Mutating an antibody Fv against a MarR-family protein from Lactobacillales

The target was a Lactobacillales protein, possibly a single domain of it, annotated as a MarR-family transcriptional regulator and cinnamoyl ester hydrolase.

Target sequence: MDQECGVSKVMDIFGGKWKLKILWIICNHEGIRFNQLRREVNGITNVMLTRSLELLMEHNLVIRKDFQTIPPHVEYYLTKKGEDLVPFMQQLDLWGRENL

Starting Fv: VH: QVQLTESGPGLVAPSQSLSITCTVSGFSPTSSWDHWVRQPPGKGLEWLVVILENGYSEYNSALKSRLSISKDNSKSQVFLKMNSLQTDDTAMYYCARGTSPAYWGQGTTLTVSS VL: DIELTQSPATLSVTPGDSVSLSCRASQSIRNLLHWYQQKSHESPRLLIKYASTLESGIPSRFSGSGSGTDFTLSINSVETEDFGMYFCQQDSKLLLTFGGGTKLEIK

The predicted pose of the binder on its target:
Amino acid sequence: MDQECGVSKVMDIFGGKWKLKILWIICNHEGIRFNQLRREVNGITNVMLTRSLELLMEHNLVIRKDFQTIPPHVEYYLTKKGEDLVPFMQQLDLWGRENL
Amino acid sequence: QVQLTESGPGLVAPSQSLSITCTVSGFSPTSSWDHWVRQPPGKGLEWLVVILENGYSEYNSALKSRLSISKDNSKSQVFLKMNSLQTDDTAMYYCARGTSPAYWGQGTTLTVSS
Amino acid sequence: DIELTQSPATLSVTPGDSVSLSCRASQSIRNLLHWYQQKSHESPRLLIKYASTLESGIPSRFSGSGSGTDFTLSINSVETEDFGMYFCQQDSKLLLTFGGGTKLEIK
Repeated sequence: MDQECGVSKVMDIFGGKWKLKILWIICNHEGIRFNQLRREVNGITNVMLTRSLELLMEHNLVIRKDFQTIPPHVEYYLTKKGEDLVPFMQQLDLWGRENL
Repeated sequence: QVQLTESGPGLVAPSQSLSITCTVSGFSPTSSWDHWVRQPPGKGLEWLVVILENGYSEYNSALKSRLSISKDNSKSQVFLKMNSLQTDDTAMYYCARGTSPAYWGQGTTLTVSS
Repeated sequence: DIELTQSPATLSVTPGDSVSLSCRASQSIRNLLHWYQQKSHESPRLLIKYASTLESGIPSRFSGSGSGTDFTLSINSVETEDFGMYFCQQDSKLLLTFGGGTKLEIK
């Protein structure tokens, strides 16, 4: 394992189909709820979204805010650490729109 | 049923450090966010910091360089440290629990004076 | 940073009057605004959460309204126990801020 490579460390978190896309959607819609997030991540199942959010929260990129109401209300937000990634995701989005 | 109790030094000289402890007792229904909030005499409330159950924390940006928070879940304690105290840090310090905190301690007074 | 501006700073009333307290946010916070009461030498007490939801154990004479940037706490028929400080608080992001407070005092 190349432990000096920052891109490799990033891929350890974001290697996979869903997590970077999920983070990007939360960035553009902070306070998004689970079902809306699932609809915007085309093709993801409830199980895969749950697992992906758990991993993003484990890495402190996303927080889950439970409003503790009846009926239940839960929202997802970026942490400050997650917000630090926004400029890079914006550049990836621009590059992807122009080149792919 | 959640009860929060703050304990601290009371009187501290300028330039020294504050260490205060919040002890949480009683039944807590779910994982909870713990906050520190202060109130100078005769003034409003100022939020300082939050710590989540897993230890992740975020700080009031104006005070971030002087604050640190930690917790010991096995003892149900939350710790606040503040460095480089000045006289305008004199205040009542509260701990509080909840996302919109509904549970508050009675507070502990800090006086910063030479 | 989101600023909360409360007005008036002081409100003098006679018991039995109905009153409204204002809180204005510097940017939209949806309904993520909460109201606290603080009596002399006491900790803050949560009254209203999420703009309009009454906290358990709070008398029904308290109510809240508003969304976006403008919020109101109303007390229908003020009782002598209601005098004290009232603060609004927002948590639209992880950072919390409080308004400067409104003192409700006897005329």

The site spanned target strands (Ile63, Lys65, Glu75, Tyr77), loops (Glu30, Asn60, Phe67, Thr69, Thr79) and helical Lys80. Heavy-chain residues, prefixed H:, lay along Asn60, Ile63, Lys65, Asp66, Thr79 and Lys80, with H:Trp33 resting on Ile63 and Lys65. Light-chain residues, prefixed L:, covered Phe67 and Thr69 through L:Tyr50 and paired with the charges of Glu30, Lys65 and Glu75. Unprefixed residues belong to the target, and numbering is sequential along each chain rather than by an antibody scheme.

All structures and binding effects here are computed estimates that experiments would have to confirm. Each variant was built from, and compared with, the best design so far, called the incumbent.

Variant 1. H:S100G and H:P101V changed adjacent CDR-H3 residues, neither in steady contact with the target. The modelled interface improved, and this variant became the incumbent. Neither new residue made a steady contact, and neighbouring H:Thr99 stopped packing on Lys65, so the contacts did not explain the gain. Adding a glycine and removing a proline both free the backbone, which may have let the loop settle more comfortably.

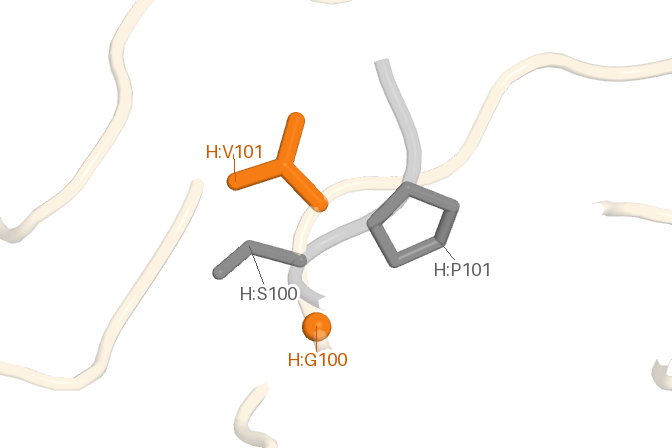
H:S100G and H:P101V, with no target residue near enough to draw; close-ups show old side chains in gray, new ones in orange and target residues in blue. These views use one predicted model apiece and draw its polar contacts as dashes; the description keeps to bonds found in a majority of the models.

Variant 2. H:T99Y replaced a CDR-H3 threonine hydrogen-bonded to the Asp66 backbone. L:R30Q replaced a CDR-L1 arginine that formed a salt bridge with Glu75 and a hydrogen bond with Tyr77. The modelled interface deteriorated sharply, and the Fv could no longer be placed reliably. Glutamine lacks the charge to pair with Glu75, and tyrosine may have been too bulky beside the target backbone; either could have been responsible.

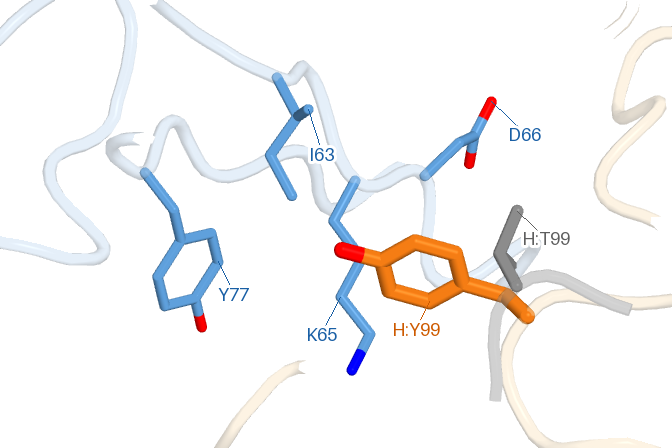
H:T99Y overlaid on the incumbent's pose, with target Ile63, Lys65, Asp66 and Tyr77.

Variant 3. H:S31T, H:Y56N and L:K93T came together. H:Ser31 in CDR-H1 only grazed Gln68, while H:Tyr56 in CDR-H2 lay against Asn60 and Thr79 and hydrogen-bonded to the Lys81 backbone. L:Lys93 in CDR-L3 bridged to Glu30 and Glu83, rested on Tyr77 and hydrogen-bonded to the Leu78 backbone. A large deterioration followed, leaving no dependable model of the complex. Losing both a broad ring and a charge between target glutamates probably mattered more than the change at the edge.

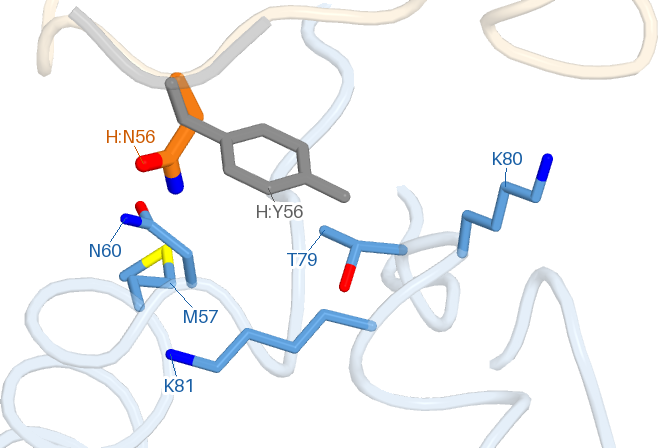
H:Y56N overlaid on the incumbent's pose, with target Met57, Asn60, Thr79, Lys80 and Lys81.

Variant 4. H:S31A and H:Y56L revisited the serine near Gln68 and the tyrosine on Asn60 and Thr79, while L:L32R replaced a CDR-L1 leucine packed against Phe67. The modelled interface deteriorated severely, and the binding orientation became uncertain. Leucine cannot make the tyrosine's side-chain hydrogen bond, and arginine would put a charge where a nonpolar group had met Phe67, not far from the positive Lys65. Both were plausible costs.

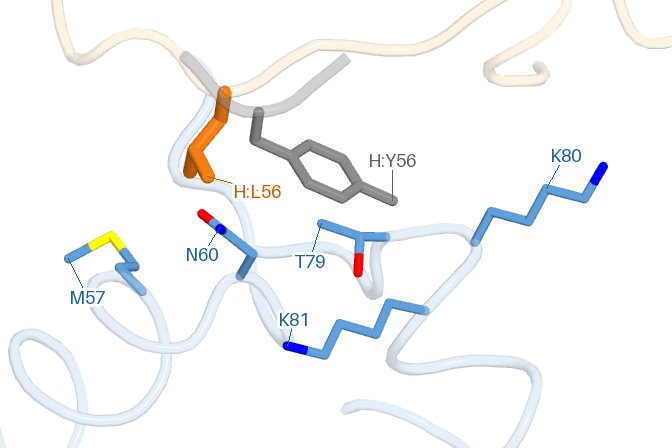
H:Y56L overlaid on the incumbent's pose, with target Met57, Asn60, Thr79, Lys80 and Lys81.

Variant 5. H:E58Y removed a CDR-H2 glutamate that lay against Lys80 and hydrogen-bonded to its backbone. L:L32W enlarged the leucine on Phe67. The pair brought a steep deterioration, with no trustworthy pose. An acidic group suits the start of a helix, where backbone amides are exposed, and tyrosine may have been a poor substitute there. Tryptophan may also have crowded Phe67.

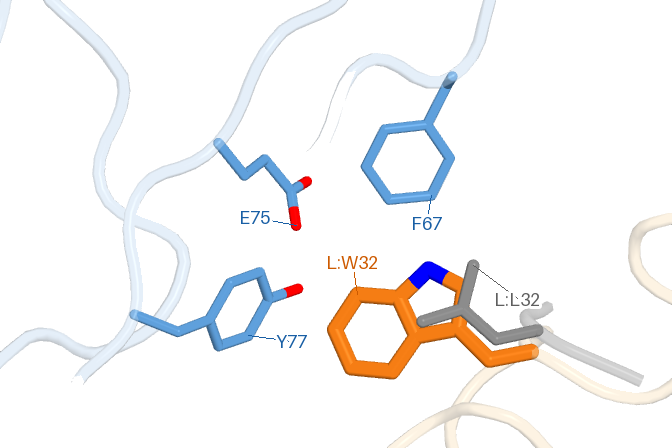
L:L32W overlaid on the incumbent's pose, with target Phe67, Glu75 and Tyr77.

Variant 6. H:P29E changed a CDR-H1 proline that brushed Gln68, and L:R30L changed the arginine bound to Glu75 and Tyr77. Again the modelled interface deteriorated greatly, and no convincing complex emerged. Leucine offers neither charge nor side-chain hydrogen bonds, so this echoed variant 2, although losing the proline could also have reshaped CDR-H1.

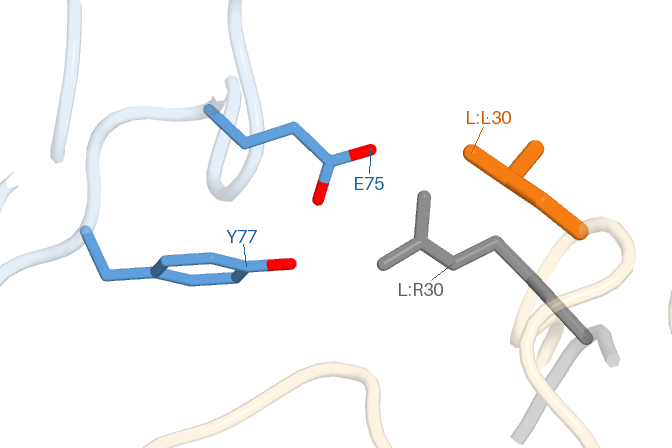
L:R30L with target Glu75 and Tyr77.

Variant 7. H:S31T near Gln68 was combined with L:D91T and L:S92N in CDR-L3. L:Asp91 held Lys65 through a salt bridge and a backbone hydrogen bond, whereas L:Ser92 only skimmed Lys65 and Tyr77. The result was a marked deterioration and an unreliable pose. Removing the countercharge to Lys65 seemed the likeliest cause, though it was not isolated.

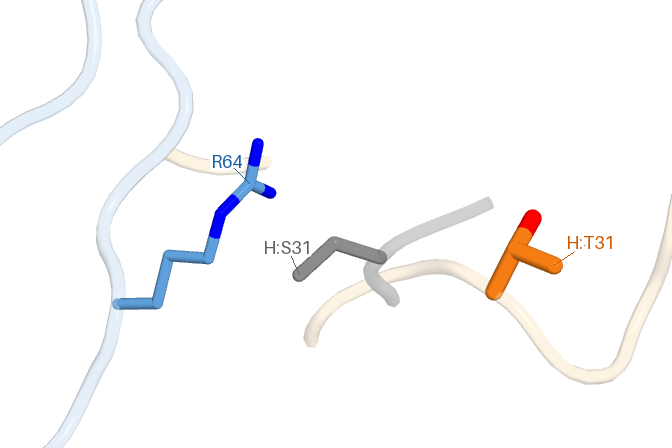
H:S31T overlaid on the incumbent's pose, with target Arg64.

Variant 8. L:R30N and L:K93Y replaced the arginine facing Glu75 and the lysine facing Glu30 and Glu83; both also touched Tyr77. The modelled interface deteriorated heavily, with the Fv's position left in doubt. Asparagine and tyrosine can form hydrogen bonds, but neutral polar groups apparently could not stand in for both positive charges on this acidic patch.

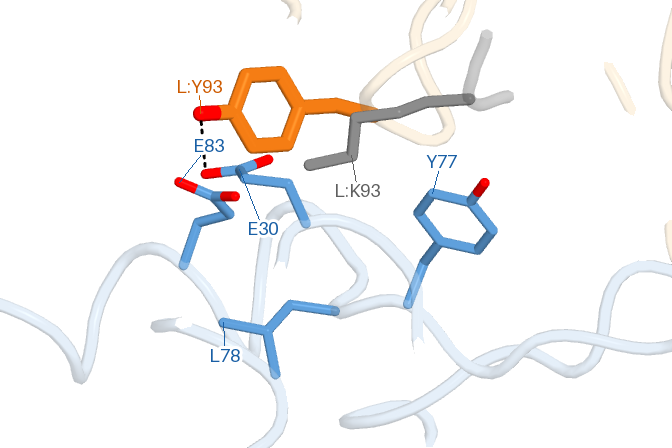
L:K93Y with target Glu30, Tyr77, Leu78 and Glu83.

Variant 9. L:S92N and L:L95T altered CDR-L3 at the serine skimming Lys65 and Tyr77 and at a leucine with no steady target contact. The modelled interface improved, and both mutations entered the incumbent. Neither new residue engaged the target steadily, so any benefit was presumably indirect, perhaps through loop shape. Because L:S92N was tolerated here, suspicion in variant 7 fell more heavily on its companions, especially L:D91T.

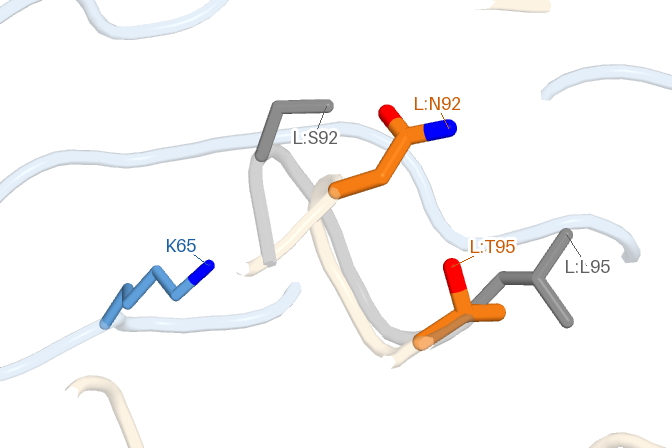
L:S92N and L:L95T with target Lys65.

Variant 10. H:Y56Q replaced the tyrosine, which in this incumbent packed on Asn60 and Thr79, and L:L32M replaced the leucine on Phe67. The modelled interface deteriorated drastically, and no credible pose remained. Methionine is a mild substitute for leucine, which pointed towards the lost aromatic ring, although a flexible chain might also have fitted Phe67 less well.

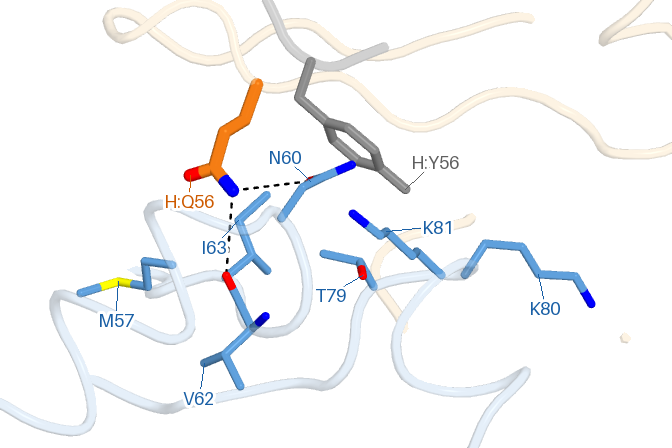
H:Y56Q with target Met57, Asn60, Val62, Ile63, Thr79, Lys80 and Lys81.

Variant 11. H:N54L removed a CDR-H2 asparagine hydrogen-bonded to Asn60, and L:L32Y put a ring in place of the leucine on Phe67. The modelled interface deteriorated substantially. H:Leu54 made no steady contact, but L:Tyr32 packed on Phe67 and Glu75 and hydrogen-bonded to the latter. Elsewhere, H:Leu52 met Ile63, H:Tyr56 bonded to the Lys80 backbone, and L:Asn92 gained a backbone hydrogen bond with Tyr77. These additions made the result hard to explain from contacts; the lost Asn60 bond, or strain from accommodating the ring, may have outweighed them.

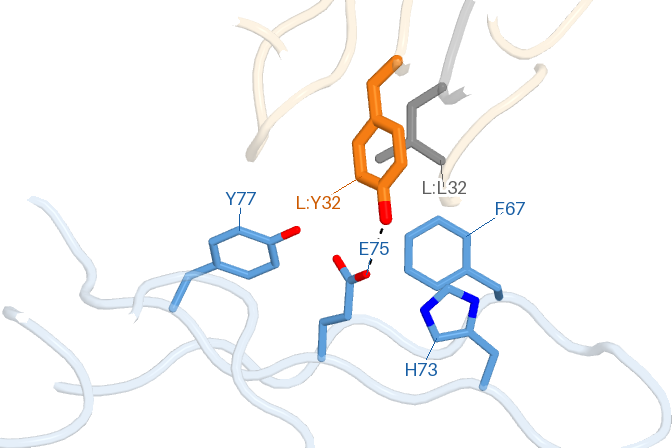
L:L32Y with target Phe67, His73, Glu75 and Tyr77.

Variant 12. L:D91W and L:K93Y put aromatics in place of the aspartate paired with Lys65 and the lysine paired with Glu30 and Glu83. A severe deterioration resulted, and the complex could not be modelled with confidence. Large neutral rings probably could not replace the complementary charges of CDR-L3, and may have crowded the site.

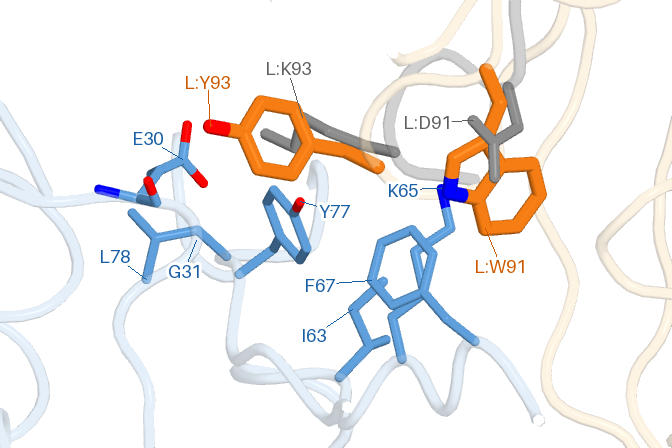
L:K93Y and L:D91W overlaid on the incumbent's pose, with target residues including Glu30, Lys65, Phe67 and Tyr77.

Variant 13. H:Y56W enlarged the ring on Asn60 and Thr79, L:R30N shortened the arginine reaching Glu75 and Tyr77, and L:L94S replaced a CDR-L3 leucine packed on Ile63. The modelled interface deteriorated sharply, without a reliable orientation. Giving up both a salt bridge and a hydrophobic contact could have been enough, so tryptophan's own suitability remained unclear.

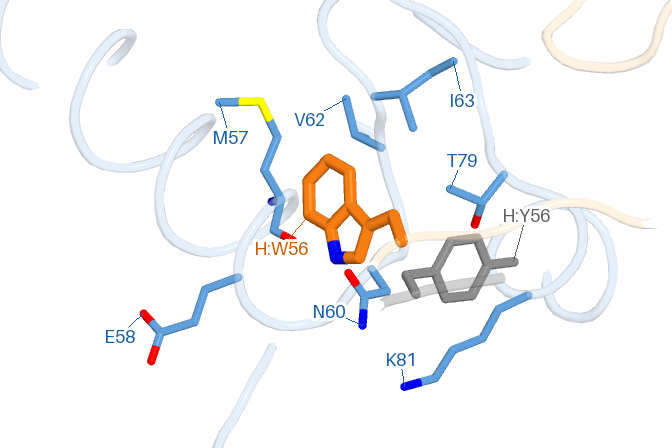
H:Y56W overlaid on the incumbent's pose, with target residues including Met57, Asn60, Thr79 and Lys81.

Variant 14. H:N54K replaced the hydrogen-bond partner of Asn60, and L:R30N again replaced the partner of Glu75 and Tyr77. The deterioration was large, and the pose uncertain. Lysine may have been too long for the asparagine's role, but loss of L:Arg30 was the feature shared with variants 2, 6, 8 and 13.

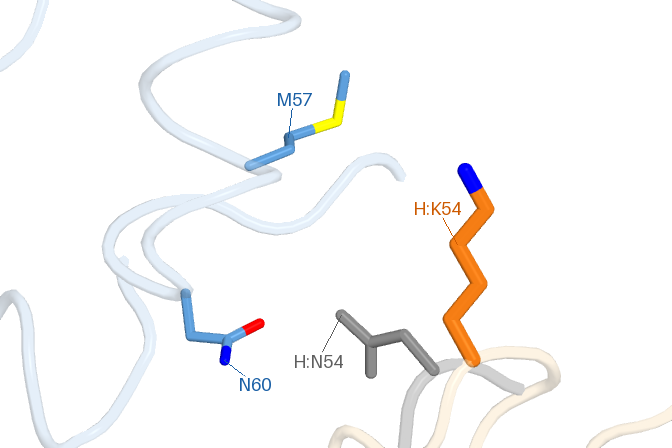
H:N54K overlaid on the incumbent's pose, with target Met57 and Asn60.

Variant 15. H:E53D in CDR-H2 and H:G98Q in CDR-H3 changed residues without steady contacts, while H:T99S trimmed the threonine bonded to the Asp66 backbone. The modelled interface improved, and all three were carried forward. H:Asp53 made no steady contact, H:Gln98 grazed Lys65, and H:Ser99 brushed Gln68 without keeping the Asp66 bond. Such faint contacts did not explain the gain. That bond was evidently dispensable here, suggesting that variant 2 had suffered from tyrosine's bulk or the lost arginine instead.

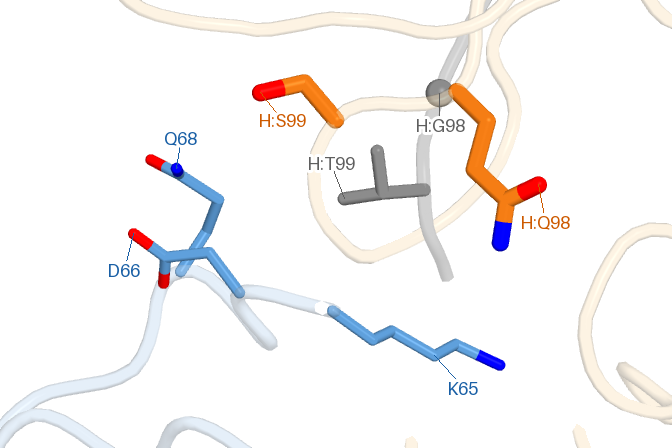
H:T99S and H:G98Q with target Lys65, Asp66 and Gln68.

Variant 16. H:Y56L replaced the tyrosine, now packed on Asn60, Thr79 and Lys81 and bonded to the Lys81 backbone. H:G100S restored serine where glycine lightly touched Asp66, Phe67 and Gln68, and L:L32I changed the branching of the residue on Phe67. The modelled interface deteriorated greatly. H:Leu56 reached only Asn60, while H:Ser100 and L:Ile32 both packed on Phe67. H:Glu58 lost its hold on Lys80, and L:Tyr50 lost its hydrogen bond to the Phe67 backbone. The smaller leucine probably loosened the grip on the helix, and the other mutations may have disturbed the fit around Phe67.

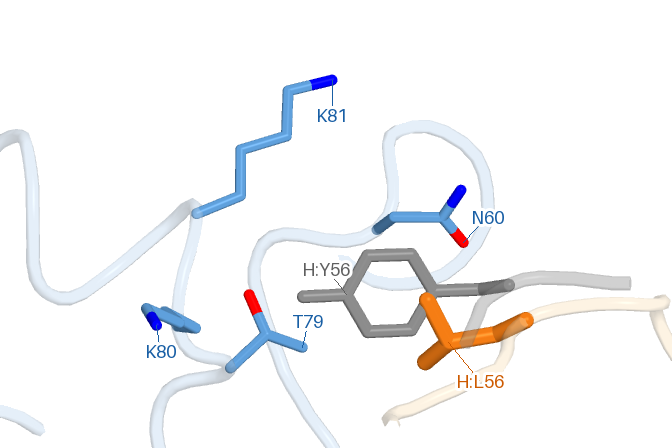
H:Y56L with target Asn60, Thr79, Lys80 and Lys81.

Variant 15 was the best design overall, with a confidently modelled interface predicted to be far better than the starting one. It carried H:E53D, H:G98Q, H:T99S, H:S100G, H:P101V, L:S92N and L:L95T.

Final Fv: VH: QVQLTESGPGLVAPSQSLSITCTVSGFSPTSSWDHWVRQPPGKGLEWLVVILDNGYSEYNSALKSRLSISKDNSKSQVFLKMNSLQTDDTAMYYCARQSGVAYWGQGTTLTVSS VL: DIELTQSPATLSVTPGDSVSLSCRASQSIRNLLHWYQQKSHESPRLLIKYASTLESGIPSRFSGSGSGTDFTLSINSVETEDFGMYFCQQDNKLTLTFGGGTKLEIK

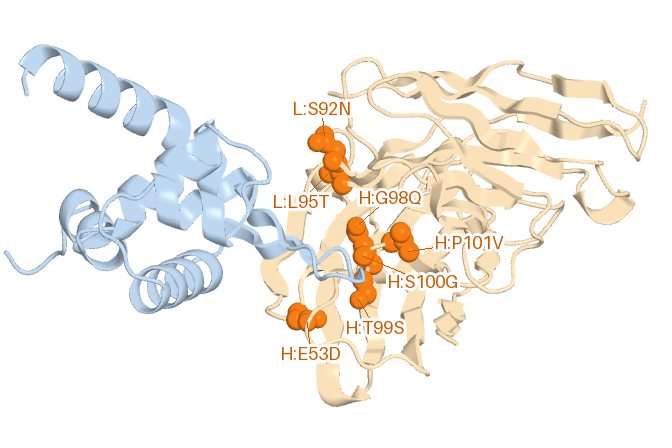
The final complex, with the target in pale blue, the binder in pale orange and side chains that differ from the start as orange spheres.

For this target, the predictions favored matched charges on the light chain: a long positive side chain at L:30 for Glu75 and Tyr77, an acidic one at L:91 for Lys65, and lysine at L:93 between Glu30 and Glu83. On the heavy chain they favored a short amide at H:54 for Asn60, tyrosine at H:56 across Asn60, Thr79 and Lys81, and glutamate at H:58 for the Lys80 backbone. Leucines at L:32 and L:94 covered Phe67 and Ile63. H:Trp33 and L:Tyr50 supplied aromatic packing but were never varied.

Since mutations always came in groups, these preferences are inferences, best supported at L:30, H:56 and L:32. The models argued against neutralizing the paired charges, shrinking H:Tyr56, or replacing L:Leu32, even with a similar side chain. Every predicted gain came from leaving those contacts in place and adjusting nearby loop residues that had little direct contact with the target.